Mutations in a minibinder designed against a VOC domain-containing protein

The target was a VOC domain-containing protein from Alphaproteobacteria.

Target sequence: MPKFINHVDHVAYLSSWENLDANIAHLEAVTGATLDRNEKPEQGAVICVDWSAGLEVVAPLPGGSPEGAALRARLESHGEGVVAVIYGVEDLEAHKAKLEAKGYEIGPLMGGERGEPWTNILLRERFGPPIMGTWTVFSEIDYDEGLIRYVDVKEMARAE

Starting binder sequence: MLNAIIAMIPEALERMDKTDDEDEIEEIAEKLLEDIDRFFKDDPEKREEWKNFVRRVYKKKKR

Here is the predicted structure of the unmutated complex.
């Protein structure tokens, strides 16, 4: 299946712990998504994702751990909402080099390590610049055919 | 671990971008570097990669 170049892959929301269940229920009700919940105490957070729907919700775990401090600070300063937009790219390293040539600072590689069931999607990501109050992430995602279905709009138009 | 960095790094970098106060920018950067030391205490290669990224962004923010 061909990858889309420079497409929006998913968005990441920040939710409080207290509102998380309600926020997930609303997203699922309006989109039909099913977000899988993954608690990450080492990150002070719970991470809820439906990769095929392009939705991620992160919330700090209760208890005030140092690992969750940045998420709590963001909640206090900005409230809940979209905190990042993740763009799918065909070749992450080539994209990074292109952006660096334009003067952007691109972050270190994230992901691509085995060890969790969701890493079967093989997420390779790097931070880009902030744009309009949200963070930009570039992701080289090797979609499993069972997770994401693509429709070729040009092919459909011709088949009429 | 990786998702905590996704949340932590953007928040700090956005705060640095919103201010022209060089002392405030330096304070935010120093705290972010401390957080990176804590999160990557057992992975010195990743620790240094992330700290260098923060340093590059901080230097570009300065005039």

All structures and effects on binding described here were computational predictions, not measurements.

The first step combined L2V and F39W, and the variant ranked better, becoming the current lead. In the binder's N-terminal loop, Leu2 had rested on target Met110, whereas the smaller Val2 lay against target Val58 and made a backbone hydrogen bond to target Glu56. Trp39 in helix 2 kept the contact that Phe39 had made with target Glu67. The loop's new seating may have helped, but neither mutation was tested alone.

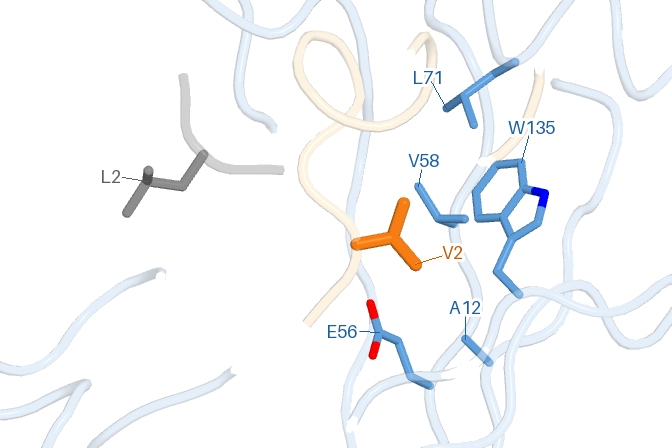
L2V near target Glu56 and Val58, with the old binder laid onto the new pose (old side chain gray, new one orange, target residues blue). These views use one predicted model apiece and draw its polar contacts as dashes; some don't hold up in repeat predictions, and the text doesn't count them.

M1Y with V2K ranked worse and was dropped. Binder Met1 had fitted against target Ile47, Glu56 and Trp118, next to Val2, but the variant could not be placed reliably on the target. A rigid ring and a long charged side chain may have been poor matches for this partly hydrophobic site.

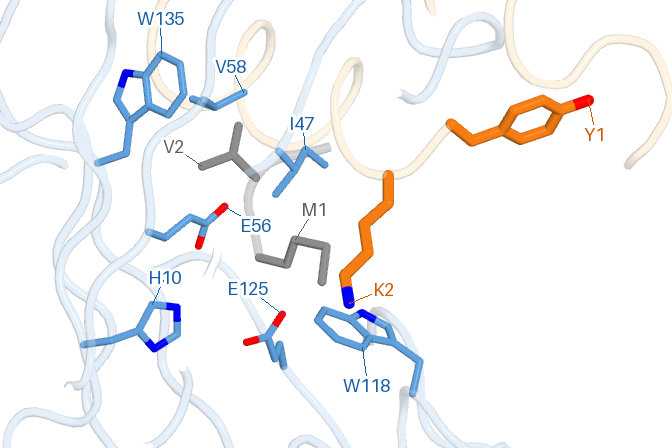
M1Y and V2K overlaid on the earlier design's pose, near target Ile47, Glu56, Val58 and Trp118.

P10G, in helix 1, was predicted to be advantageous and was carried forward. The proline had leaned on target Phe127 and Trp135. Glycine gave up that packing but formed a backbone hydrogen bond to Trp135, while binder Ala7, Ile9 and Asp17 gained contact with target Leu71, Phe127 and Pro130, respectively. Removing the ring probably let the helix settle differently on the surface.

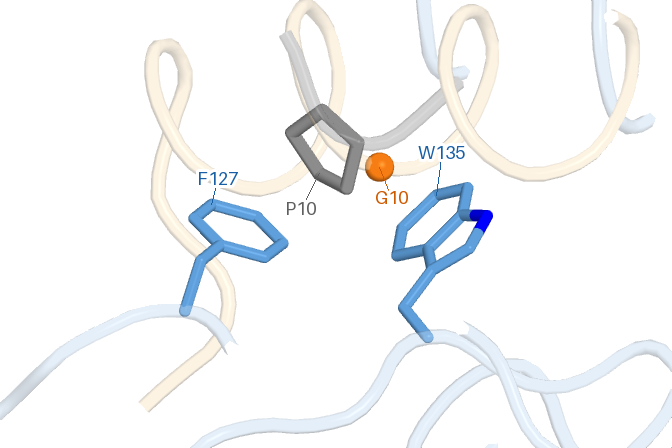
P10G beside target Phe127 and Trp135.

The next step, E49F in helix 3, gave a far poorer predicted binder and was discarded. Glu49 had lain against target Pro108, and with phenylalanine no dependable binding pose emerged. Aromatic rings often pack well on proline, so the old contact did not explain the loss.

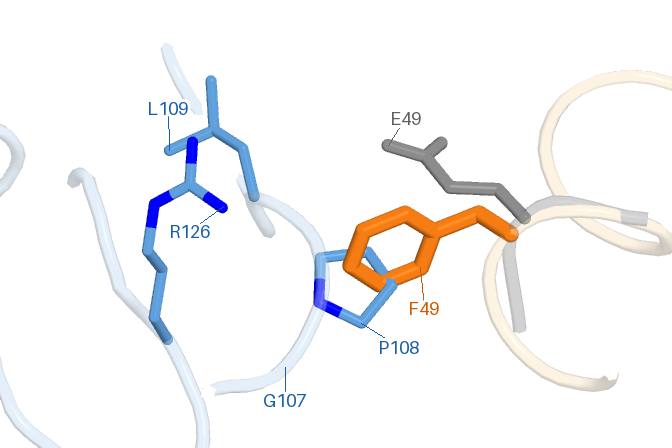
E49F overlaid on the earlier design's pose, near target Pro108 and Leu109.

F53M and R56Y, also in helix 3, together ranked far worse than the current lead and were not kept. Binder Phe53 had covered the target loop from Glu105 to Pro108 and reached Phe127. Binder Arg56 had formed a salt bridge with target Glu105 and a hydrogen bond to the Ile106 backbone. The variant's placement was uncertain, plausibly because it lacked the flat ring at 53, the positive charge at 56, or both.

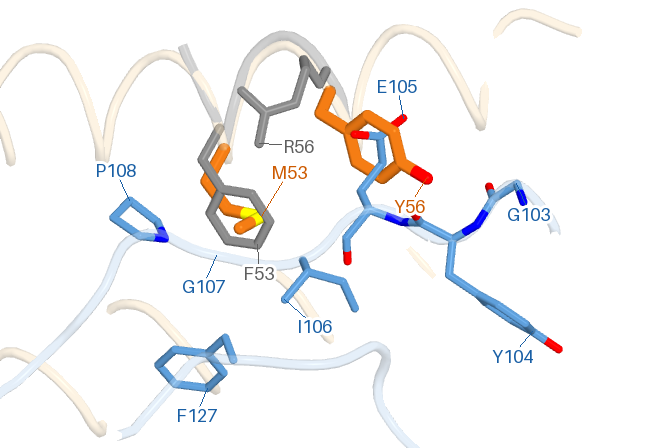
F53M and R56Y overlaid on the earlier design's pose, near target Glu105 to Pro108 and Phe127.

Pairing I6V with E14D in helix 1 produced a better predicted binder, which became the current lead. Val6 retained isoleucine's contacts with target Met110 and Phe127 but no longer reached Val137. Asp14, like the longer glutamate, formed a salt bridge with target Arg74 and touched Gly133. With no new contacts, the reason for the gain was unclear.

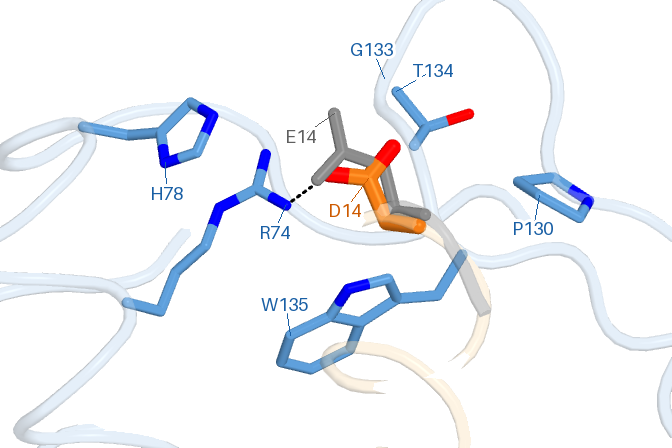
E14D near target Arg74 and Gly133.

N3Y with G10W ranked worse and was set aside. Binder Asn3 had only grazed target Gln43, whereas Tyr3 lay on target Met110 and hydrogen-bonded to Glu125. Binder Trp10 packed against target Trp135, but the backbone hydrogen bond made by glycine disappeared, as did the contact between binder Ile9 and target Phe127. Bulk at position 10 may have undone the fit that glycine allowed, although Tyr3 could also have been responsible.

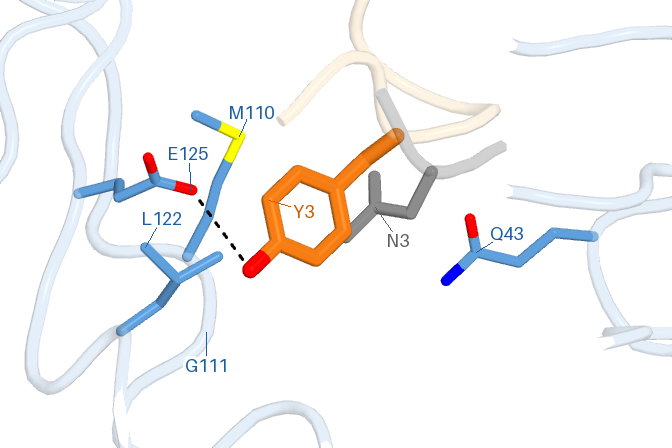
N3Y near target Gln43, Met110 and Glu125.

The helix 3 pair E49L and K60I was predicted to be severely damaging, and the current lead stood. Glu49 had touched target Pro108, and Lys60 had donated a hydrogen bond to the backbone of target Gly103, which an isoleucine side chain cannot do. The modelled complex was unreliable. As with E49F, a hydrophobic residue had replaced Glu49, suggesting a need for polarity there, but K60I confounded the comparison.

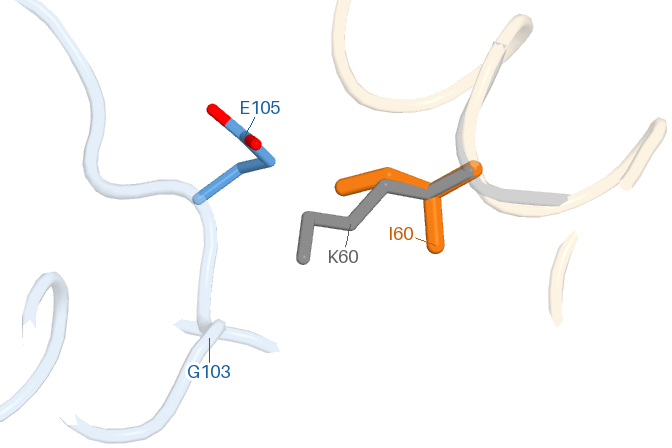
K60I overlaid on the earlier design's pose, near target Gly103 and Glu105.

A7L combined with F53D also ranked far worse and was rejected. Binder Ala7 had nestled against target Leu71 and Trp135, and Phe53 had spanned the target's Glu105 to Pro108 loop. No trustworthy pose was obtained. Leucine may have crowded the alanine's site, while aspartate removed a broad nonpolar face and would have brought negative charge near target Glu105.

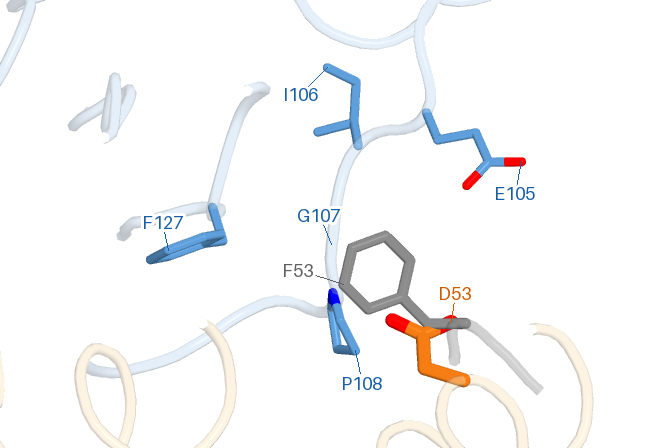
F53D near target Glu105 to Pro108 and Phe127.

V6F with L13R, both in helix 1, was predicted to be advantageous and gave the new current lead. Phe6 kept valine's contacts with target Met110 and Phe127 and extended to Glu125, Arg126 and Val137. Arg13 preserved leucine's packing on target Phe127 and Pro130, added Pro129, and hydrogen-bonded to the Gly128 backbone. Binder Glu11 lost its salt bridge to target Arg74, while binder Asp14 gained a hydrogen bond to target Trp135. Fuller coverage by the ring and the arginine's combination of a long stem and a polar tip could each have contributed.

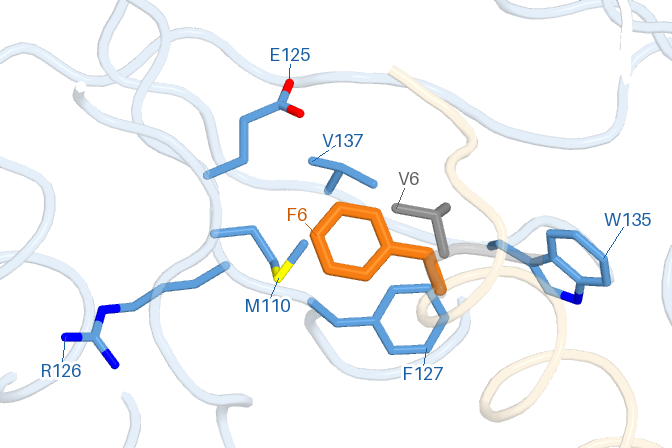
V6F among target Met110, Glu125, Arg126, Phe127 and Val137.

R38N in helix 2 was predicted to be tolerated, ranking about the same, and was not adopted. Neither side chain made a consistent contact with the target, which probably explained the indifference.

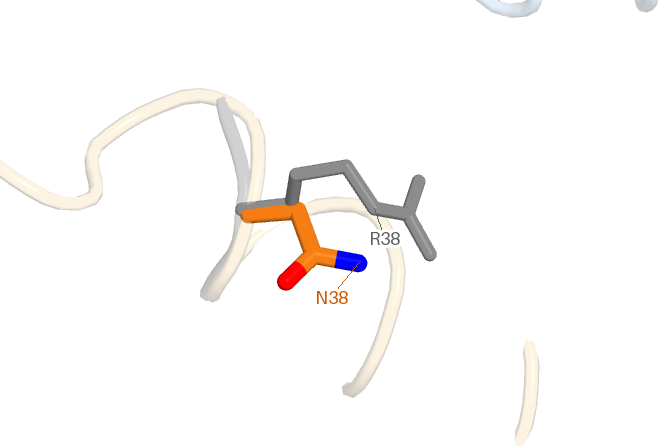
R38N, with no target residue close enough to be drawn.

F53Y likewise left the ranking essentially unchanged, and the current lead kept phenylalanine. Tyrosine covered the same target residues, Glu105 to Pro108. Set against the variants carrying methionine or aspartate, this suggested that the aromatic ring mattered and that a hydroxyl added little.

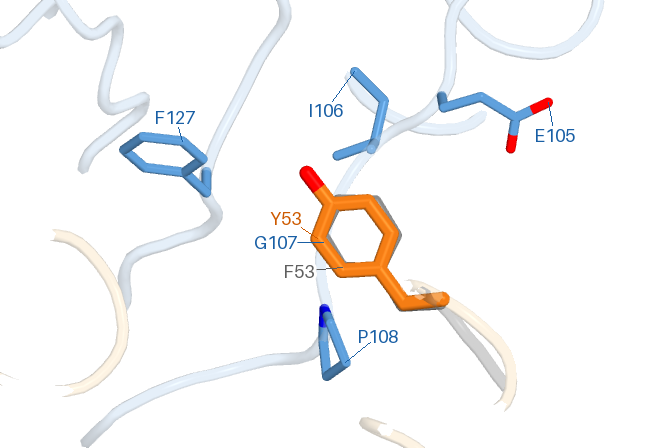
F53Y against target Glu105 to Pro108.

M1G with E11Q made a poorer predicted binder and was dropped. Gly1 retained the backbone hydrogen bond to target Glu125 but lost methionine's packing on Glu56, Trp118 and Leu123. In helix 1, Gln11 touched target Ala70 and Ala73 just as glutamate had. Vacating the methionine's site was a plausible cost, though the loss of charge at position 11 may also have counted.

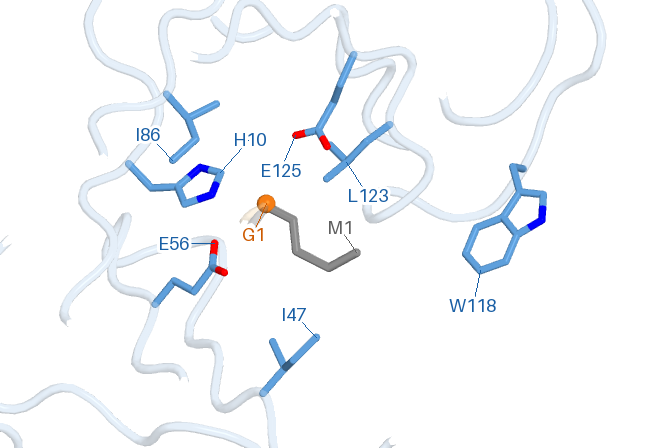
M1G near target Glu56, Trp118, Leu123 and Glu125.

N3L together with V57K ranked far worse and was not retained. Lys57 in helix 3 formed a salt bridge with target Glu105, which valine had only brushed. Binder Leu3, replacing a lightly engaged asparagine, took over target Val58 from binder Val2, which shifted to target Met110. The backbone hydrogen bonds from binder Met1 and Val2 to target Glu125 and Glu56 were lost. Displacement of the N-terminal loop probably outweighed the added charge pair.

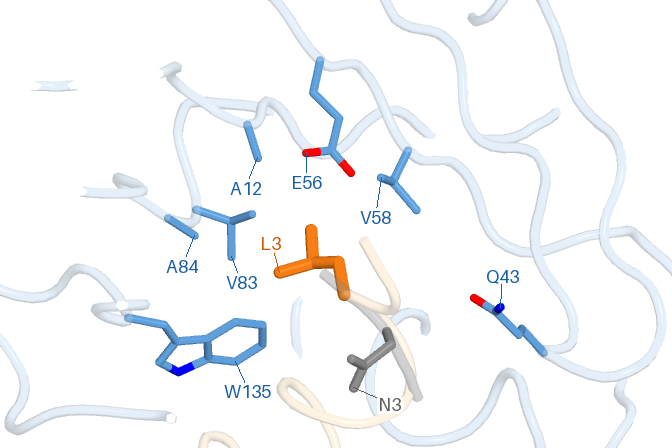
N3L near target Gln43, Glu56 and Val58.

N3D alone was predicted to be neutral, so the current lead was unchanged. Like asparagine, aspartate only skimmed target Gln43 and Met110. Elsewhere, binder Lys46 gained a hydrogen bond to the target Leu109 backbone and binder Phe6 lost contact with target Arg126. A small polar residue at position 3 seemed to leave the loop undisturbed.

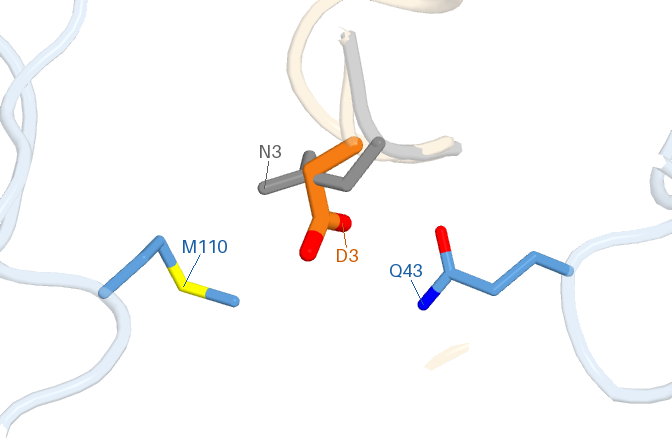
N3D near target Gln43 and Met110.

M8I with E11Q ranked worse and was discarded. Binder position 8 remained in marginal contact with target Ala70, and Gln11 kept the contacts with target Ala70 and Ala73. However, binder Arg13 lost its packing on target Phe127 and Pro129, while binder Asp14 gained contact with target His78. The Pro129 and His78 changes had also appeared in the other E11Q variant, hinting that neutralizing Glu11 shifted helix 1, although that mutation was never isolated.

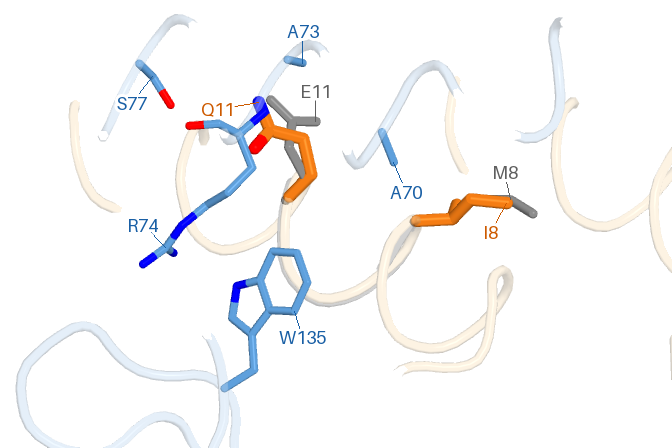
M8I and E11Q near target Ala70, Ala73 and Arg74.

The best design overall was the one obtained with V6F and L13R. It differed from the start by L2V, I6F, P10G, L13R, E14D and F39W, ranked far better, and had a confidently predicted interface.

Final binder sequence: MVNAIFAMIGEARDRMDKTDDEDEIEEIAEKLLEDIDRWFKDDPEKREEWKNFVRRVYKKKKR

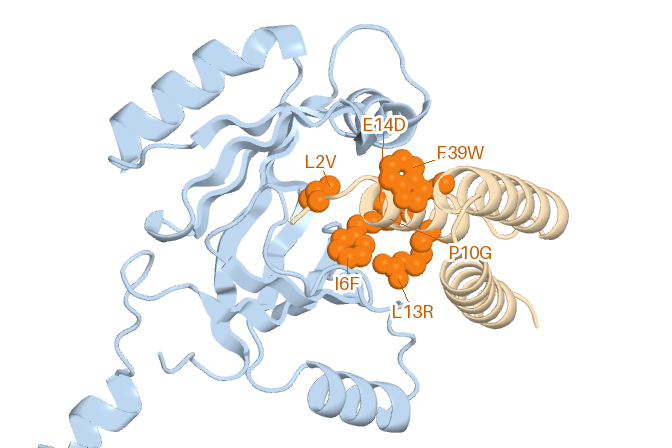
The whole final complex, with the target pale blue, the binder pale orange and side chains that differ from the start as orange spheres.

Overall, the predictions favored a binder whose N-terminal loop lay along the target's strands, with Met1 against target Trp118 and Leu123, Val2 against target Val58, backbone hydrogen bonds to target Glu125 and Glu56, and a small polar residue at position 3. In helix 1, they favored an aromatic ring at position 6 between target Met110 and Phe127, small residues at 7 and 10 beside target Trp135, glutamate at 11, arginine at 13 on the target's Gly128 to Pro130 loop, and an acid at 14 facing target Arg74. Binder Trp39 rested on target Gln43 and Glu67. In helix 3, the preferred pattern was Glu49 and Trp50 on target Pro108, phenylalanine or tyrosine at 53, and positive charges at 56 and 60 near target Glu105.

The changes to avoid, on these predictions, were removing the side chain at binder position 1, placing large residues at 2, 3, 7 or 10, neutralizing 11, making 49 or 60 hydrophobic, and losing the ring at 53 or the charge at 56. Most of these preferences were inferred from paired mutations, and only the benefit of P10G, the cost of E49F and the tolerance of R38N, F53Y and N3D rested on single changes.